User: A methionine sits where a loop gives way to a helix in this site on ClpS, the ATP-dependent Clp protease adapter from Aliivibrio fischeri. How does an 84-residue minibinder meet that surface?

Target sequence: MSKLYEWISPDSDVLEQEKTELRPPSMYKVVLNNDDYTPMEFVVEVLDKFFSMDLEKATQLMLTVHYEGKAVCGTFTAEVAETKVAQVNTYSRDNEHPLLCTMEQA

Starting binder: SNDEEAERQRYIFIIYFVDAMRLGGMFKRAKAEHDVEELKRVLRQLEEVIEKYKRAGLRGKAARKELRSMKKLLRQIKRAIRSQ

This is the structural model for those sequences.
């Protein structure tokens, strides 16, 4: 639950209580899933473009996706993970590939 | 450096090697299912892979052997399409 602090708010006790109850954000794994149709070069491109992986790491993760069925690309807050998933899936469909990116709570 | 370029070429080789293996699997499945449209799709993708592989300019016996393997797969797919 995101809070916008508005100190002109009429209920400072609620705001004070929420400030003192610091909770770490839930973290989400962003996952690439294997399919038979997406070219391996495209998987490596996606890992470089959206997860800033160099060639070595992108190739290693591509191999994990291919041989193990899926791989974790990174772990992010919910909002960032949602953005990564949407970007990858949109980019994949724009390039006519069925590559599926998902997220799951860490 | 020469070490970085050699390592880069190794990763590029791996990417296309695995891609050719994926296409080989797609071929076997499409052939068994008598799926001519999928056979044609695999053929088109393998032609693209071969062209990209040639342009990558990989050197050595392993690289040349893989190119020959890809071309052999290409002929097998073409033969399968003609037999439909």
């Amino acid at each position: 639950m995101s809070k916008l602090y508005e100190w002109i708010s009429p209920d400072s006790d609620v705001l004070e209580q929420e400030k003192t109850e610091l909770r770490p954000p839930s973290m989400y794994k962003v996952v690439l899933n294997n399919d038979d149709y997406t070219p391996m070069e495209f998987v490596v491109e996606v890992l470089d473009k959206f997860f800033s992986m160099d060639l070595e790491k992108a190739t290693q993760l591509m191999l994990t996706v291919h041989y193990e069925g899926k791989a974790v690309c990174g772990t992010f807050t919910a909002e960032v993970a949602e953005t990564k998933v949407a970007q990858v899936n949109t980019y994949s469909r724009d390039n006519e590939h069925p590559l599926l990116c998902t997220m799951e709570q860490a | 450096s020469n070490d970085e370029e050699a390592e880069r070429q190794r990763y590029i080789f791996i990417i296309y090697f695995v891609d050719a293996m994926r296409l080989g699997g797609m071929f076997k499945r499409a052939k068994a299912e008598h799926d001519v449209e999928e056979l044609k799709r695999v053929l088109r993708q393998l032609e693209e892979v071969i062209e990209k592989y040639k342009r990558a300019g990989l050197r050595g016996k392993a690289a040349r052997k893989e190119l020959r393997s890809m071309k052999k797969l290409l002929r097998q797919i073409k033969r399968a399409i003609r037999s439909q």

Expert: Mostly through its first helix. Binder Ile15, Val18 and Asp19 surround that methionine, target Met40. Toward one end, binder Arg8, Tyr11 and Ile14 lie along the target helix bearing Leu55, Glu56, Thr59 and Leu63. Toward the other, binder Arg22, Met26 and Arg29 meet the target loop around Asp36 and Tyr37. All structures and binding outcomes here come from a prediction model rather than from measurement.

User: What happens on changing binder Arg41 to Gly?

Expert: The variant ranks far lower, so the start remains the working design. Arg41, in the binder's second helix, has no steady contact with the target, yet with glycine the binder cannot be placed reliably. The contacts do not explain this. Glycine is a poor helix former, so it may weaken the binder's own fold.

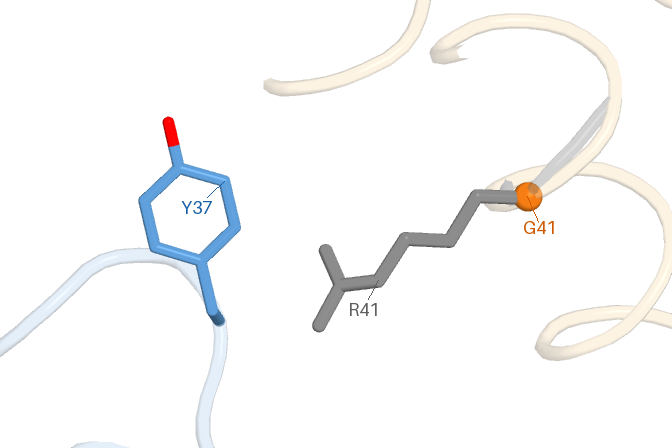
Binder Arg41 to Gly, with the variant laid onto the earlier pose, the old side chain gray, the new residue orange and target Tyr37 blue. These views use one predicted model apiece and draw its polar contacts as dashes; the discussion ignores those that don't recur across predictions.

User: And binder Val18 to Gln?

Expert: It is strongly disfavored by the calculation. Valine rests against target Met40 and His66, whereas glutamine touches target Leu55 in a different pose. A longer, polar side chain probably fits poorly where a compact, nonpolar one covers the methionine. Val18 stays.

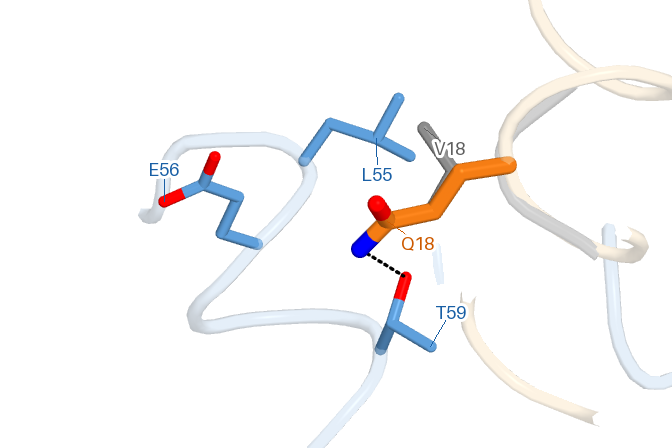
Binder Val18 to Gln with target Leu55, Glu56 and Thr59, the old binder laid onto the new pose.

User: What about binder Tyr11 to Ala?

Expert: Predicted affinity increases greatly, and this variant becomes the working design. Tyrosine lies against target Leu55, Glu56 and Thr59 and hydrogen bonds to Glu56. Alanine keeps only the Leu55 and Thr59 contacts, but farther along the helix, binder Val18 now reaches target Met62. Removing the bulky ring may let the helix settle more comfortably, which could outweigh the lost hydrogen bond.

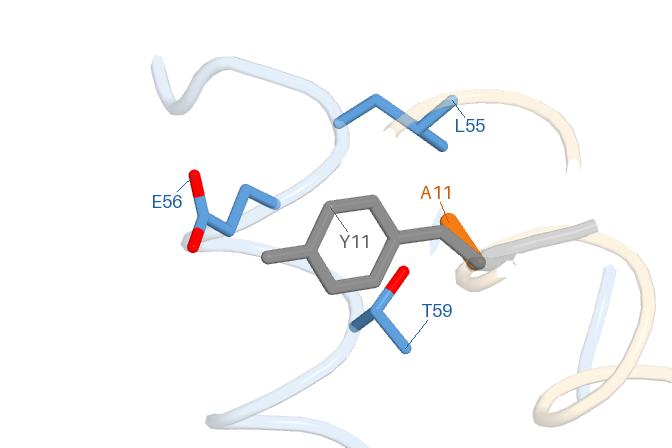
Binder Tyr11 to Ala beside target Leu55, Glu56 and Thr59.

User: How do binder Ile15 to Val and Met21 to Tyr fare together?

Expert: They come out far behind in the prediction, and neither is kept. Ile15 nestles among target Met40, Glu41, Val44 and Met62, while valine, one carbon smaller, has no steady partner in the altered pose. Met21 only grazes target His66 and Tyr67, and its replacement leans on Leu63 and Tyr67. Lost central packing is a plausible cause, but either replacement could be moving the binder.

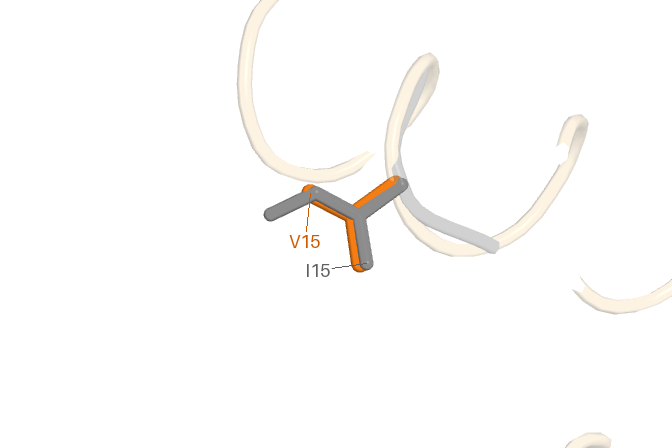
Binder Ile15 to Val, the old binder laid onto the new pose, with no target residue close enough to draw.

User: What about binder Tyr16 to Asn with Glu38 to Leu?

Expert: This variant ranks lower, leaving the working design unchanged. The shorter asparagine loses the hydrogen bond from Tyr16 to target Glu41. In the binder's second helix, Leu38 rests on target Tyr37, which the glutamate only brushes. Binder Lys52 also gains packing against target Glu41, while binder Ala11 loses target Thr59. The new packing apparently does not repay the losses, though the two replacements cannot be judged separately.

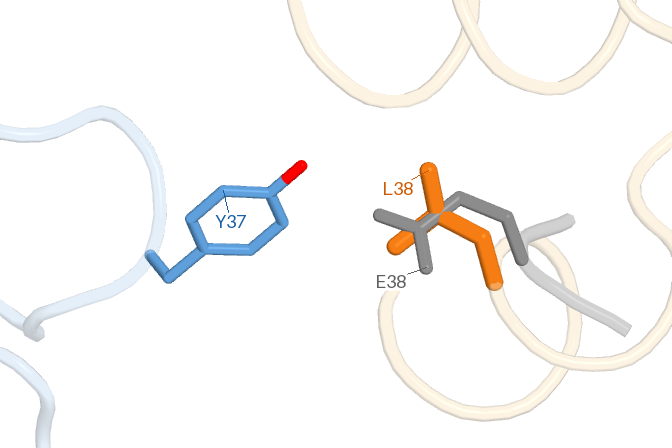
Binder Glu38 to Leu beside target Tyr37.

User: What does binder Glu7 to Leu do?

Expert: It is predicted to destabilize the complex greatly, so Glu7 stays. The glutamate sits near target Glu56, a like charge, and leucine exchanges that repulsion for direct packing. Those contacts alone do not explain the result. Possibly this position needs a polar side chain, since leucine would shield the target's carboxylate from water without offering a hydrogen bond.

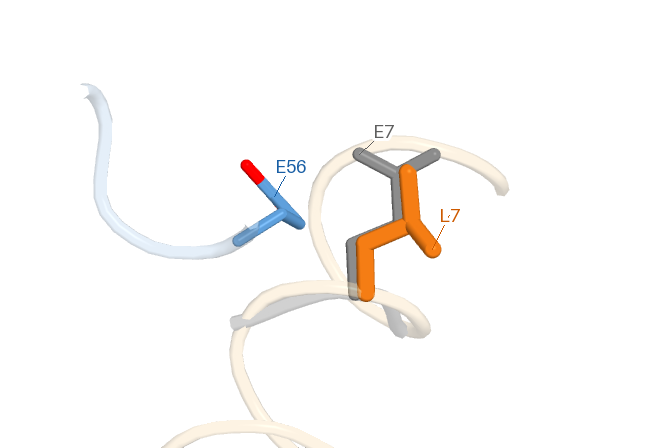
Binder Glu7 to Leu beside target Glu56.

User: And binder Asp19 to Ile with Arg29 to His?

Expert: Predicted affinity decreases sharply, and the pair is dropped. In the working design, Asp19 fits against target Pro39 and Met40 and hydrogen bonds to the Met40 backbone, while Arg29 forms a salt bridge with target Asp36. The variant has no dependable pose. Isoleucine's side chain cannot hydrogen bond, and histidine is shorter than arginine and mostly neutral, so either could be responsible.

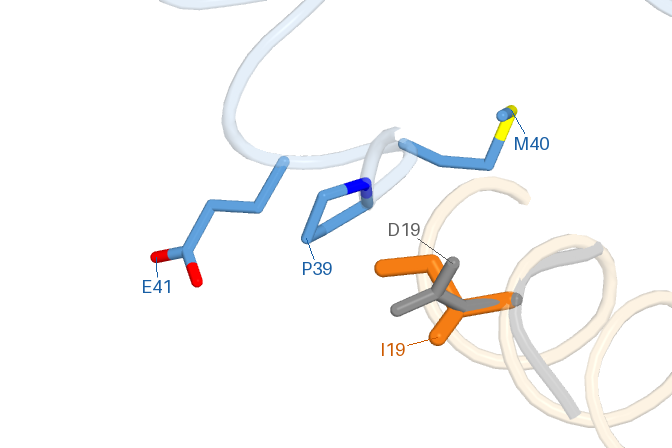
Binder Asp19 to Ile with target Pro39, Met40 and Glu41, the variant laid onto the earlier pose.

User: How about binder Ala11 to Arg with Arg29 to Val?

Expert: The calculation strongly disfavors them, and neither is carried forward. No reliable arrangement emerges, so the old contacts are the only guide. Arginine may crowd the place where Ala11 meets target Leu55 and Thr59, and valine cannot reproduce the salt bridge from Arg29 to target Asp36.

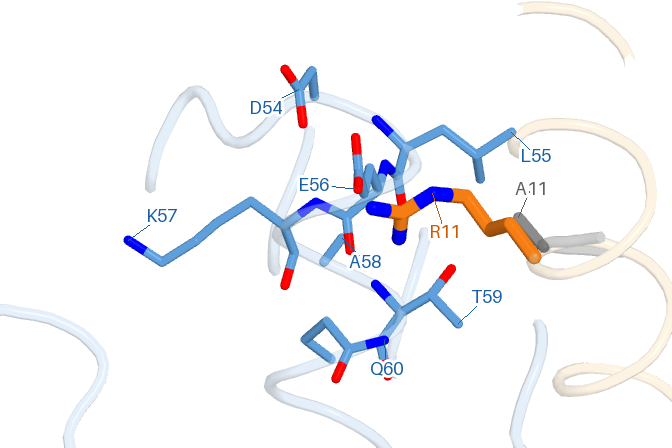
Binder Ala11 to Arg with target Asp54 through Gln60, the variant laid onto the earlier pose.

User: What follows from binder Arg8 to Val with Asp19 to Tyr?

Expert: The variant ranks far lower and is set aside. Its position on the target is uncertain. Valine may be too short to reach target Leu55 as Arg8 does. Tyrosine puts a large ring where the small carboxylate of Asp19 accepts a hydrogen bond from the target Met40 backbone. Either or both could matter.

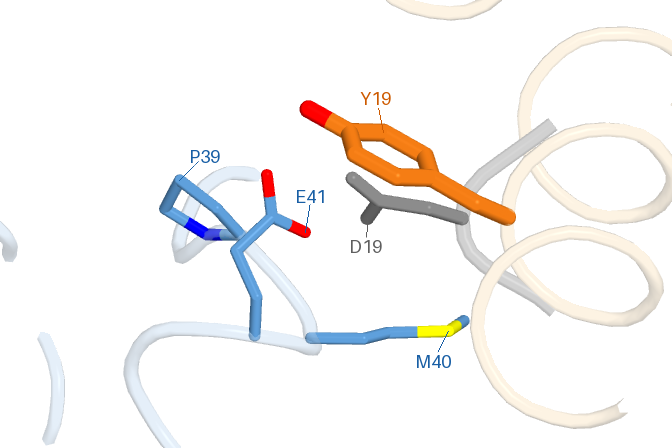
Binder Asp19 to Tyr with target Pro39, Met40 and Glu41.

User: What about binder Ala11 to Thr with Arg22 to Asn?

Expert: Together they are predicted to destabilize the complex greatly, so neither is kept. Arg22 hydrogen bonds to the backbone of target Asp36, Tyr37 and Thr38, which asparagine is probably too short to do. Threonine adds a branch where alanine fits against target Leu55 and Thr59. The variant cannot be placed with confidence, and either replacement may contribute.

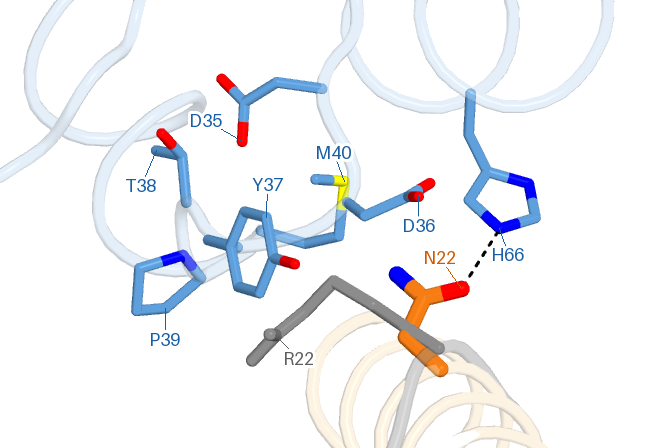
Binder Arg22 to Asn with target Asp35 through Met40 and His66.

User: And binder Glu7 to Asn with Met26 to Arg?

Expert: This pair comes out ahead in the prediction, and both join Ala11 in the working design. Neutral Asn7 touches target Glu56 and hydrogen bonds to it, replacing a pairing of like charges. Arg26 lies against target Tyr37 as the methionine does, while adding positive charge near an acidic loop.

Elsewhere, binder Asp19 gains a hydrogen bond to the target Glu41 backbone, and binder Met21 settles against target His66. Binder Arg22 gains a bond to target Asn34 and loses one to the Asp36 backbone. Binder Ile15 and Val18 lose target Met40 and Met62, respectively. Better charge matching may explain the gain, but neither replacement can take the credit alone.

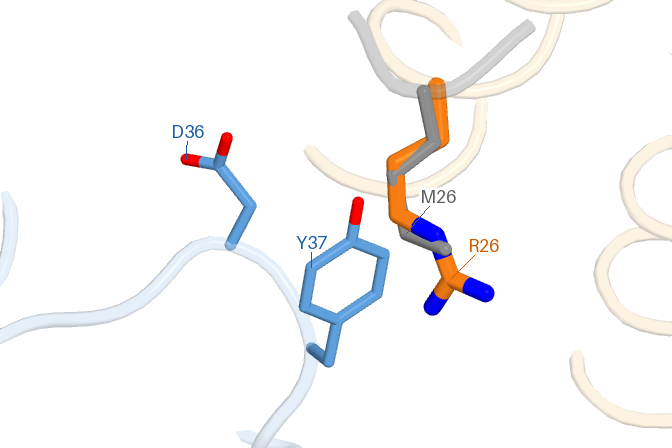
Binder Met26 to Arg beside target Asp36 and Tyr37.

User: How does binder Ile15 to Trp compare?

Expert: Predicted affinity decreases steeply, and Ile15 stays. Tryptophan keeps isoleucine's contacts with target Glu41 and Val44, reaches Leu55 and hydrogen bonds to Thr59. However, binder Asn7, Tyr16 and Asp19 lose their packing against target Glu56, Glu41 and Pro39, respectively. The large ring seems to gain its contacts at the expense of the rest of the helix.

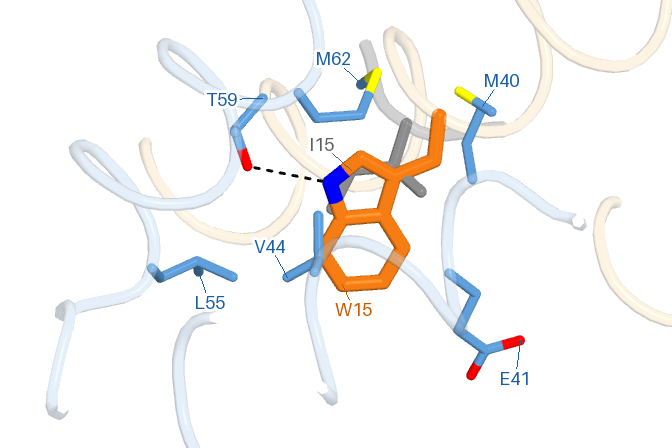
Binder Ile15 to Trp among target Met40, Glu41, Val44, Leu55, Thr59 and Met62.

User: And binder Ile15 to His with Arg26 to Leu?

Expert: The variant ranks far lower and is dropped. The binder takes a different pose, in which neither new residue touches the target consistently. Histidine may be too polar or the wrong shape for isoleucine's place beside target Val44, and leucine removes a positive charge beside target Tyr37. Their effects cannot be separated.

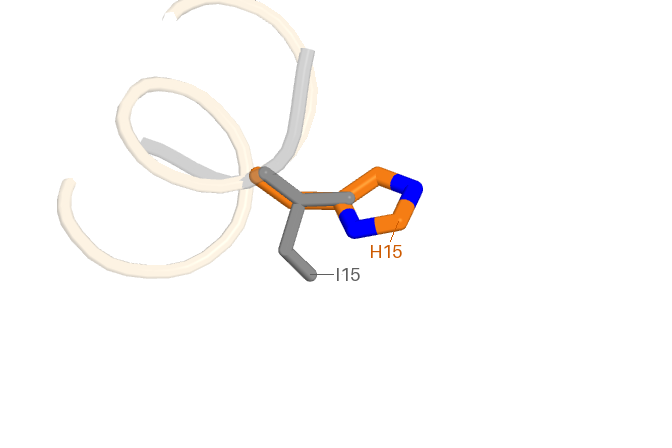
Binder Ile15 to His, the old binder laid onto the new pose, with no target residue near enough to show.

User: What if binder Ile15 to His comes with Arg22 to Asn?

Expert: That combination is heavily disfavored by the calculation, so the working design stands. There, Ile15 meets target Glu41 and Val44, while Arg22 lies against target Met40 and His66 and hydrogen bonds to Asn34, His66 and the Asp35 backbone. In the variant's changed pose, neither position has a steady partner. Both original residues plausibly anchor the helix, though neither replacement is tested alone.

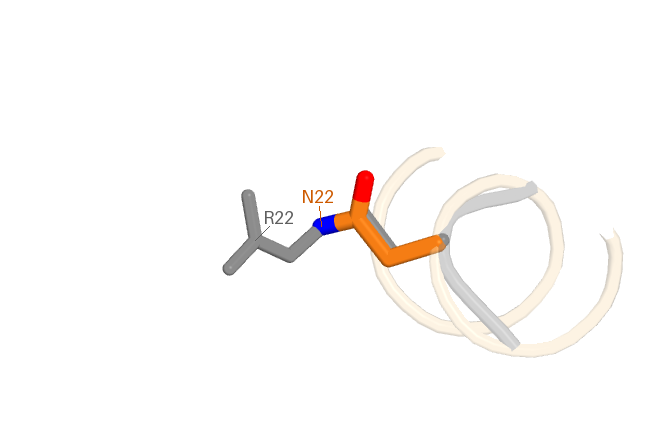
Binder Arg22 to Asn, the old binder laid onto the new pose, with no target residue close enough to draw.

User: How about binder Asn7 to Glu with Ile15 to Ala?

Expert: They come out far behind in the prediction, and neither is retained. The pose changes, and both positions lose steady contact with the target. Glutamate gives up the hydrogen bond to target Glu56 and brings back a like charge, while alanine is probably too small to fill the space beside target Glu41 and Val44. Either could account for the decline.

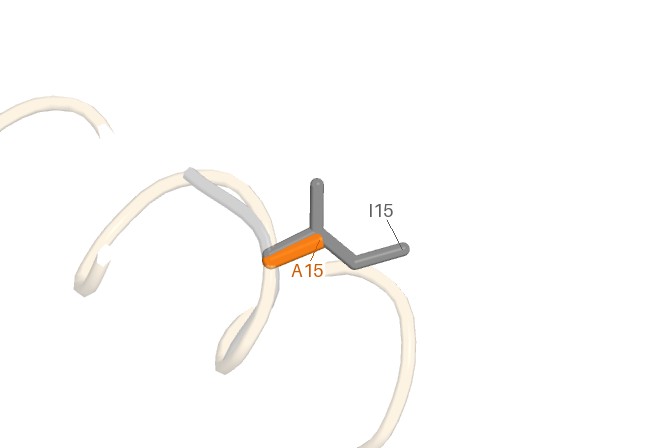
Binder Ile15 to Ala, the old binder laid onto the new pose, with no target residue near enough to show.

User: What does binder Arg22 to Gly do?

Expert: It is predicted to destabilize the complex severely, so Arg22 stays. Glycine has no side chain to bond with target Asn34, Asp35 or His66, and no trustworthy pose emerges. This single replacement supports an anchoring role for the arginine, although glycine may also loosen the helix.

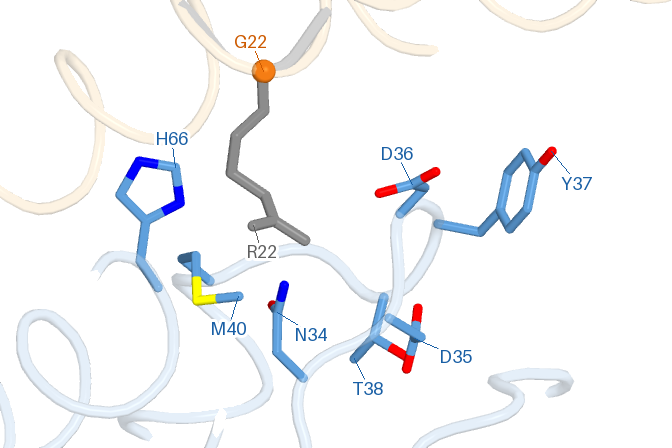
Binder Arg22 to Gly with target Asn34 through Thr38, Met40 and His66, the variant laid onto the earlier pose.

User: And binder Ala11 to Arg on its own?

Expert: It ranks far lower, and Ala11 is kept. Alanine sits against target Leu55 and Thr59, whereas arginine forms a salt bridge with target Glu41. Meanwhile, binder Asn7 and Arg8 lose their packing against target Glu56 and Leu55, respectively. As with tyrosine, bulk here seems to cost more than a polar bond returns.

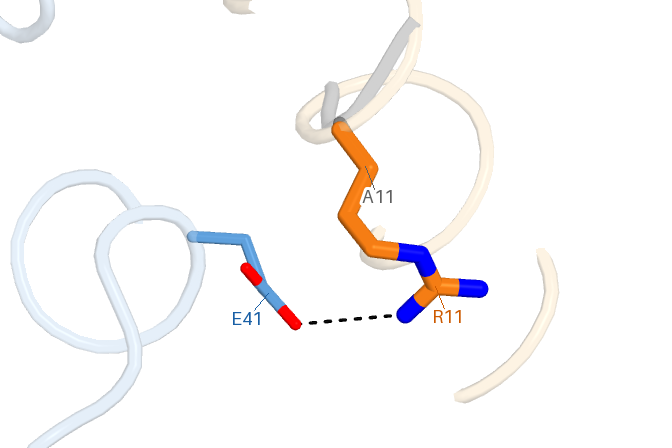
Binder Ala11 to Arg with target Glu41, the old binder laid onto the new pose.

User: Which design ranks highest overall?

Expert: The one carrying binder Glu7 to Asn, Tyr11 to Ala and Met26 to Arg. It ranks far higher than the start, and its interface is predicted with confidence.

Final binder: SNDEEANRQRAIFIIYFVDAMRLGGRFKRAKAEHDVEELKRVLRQLEEVIEKYKRAGLRGKAARKELRSMKKLLRQIKRAIRSQ

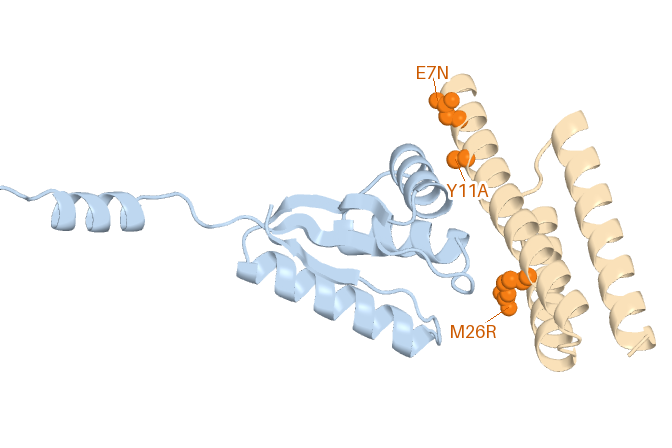
The whole final complex, with the target pale blue, the binder pale orange and the side chains that differ from the start as orange spheres.

User: What does this target want from a binder?

Expert: The predictions favor a helix with a closely fitted nonpolar center: binder Ile15 against target Val44, Val18 against Met40 and His66, and a small Ala11 against Leu55 and Thr59. Around that center they favor polar partners, with binder Arg22 reaching into the target loop and Asn7 bonding to target Glu56. Binder Asp19 at the target Met40 backbone, Tyr16 at Glu41, and Arg26 and Arg29 by the acidic loop also appear useful, though their evidence, like that for Asn7, comes from paired replacements.

The predictions disfavor bulk at binder position 11, a greasy side chain at 7, a longer polar one at 18, and glycine at 22 or 41. Every variant that replaces Ile15 also falls behind. Extra contacts at one residue do not appear to help when they unseat the rest of the helix.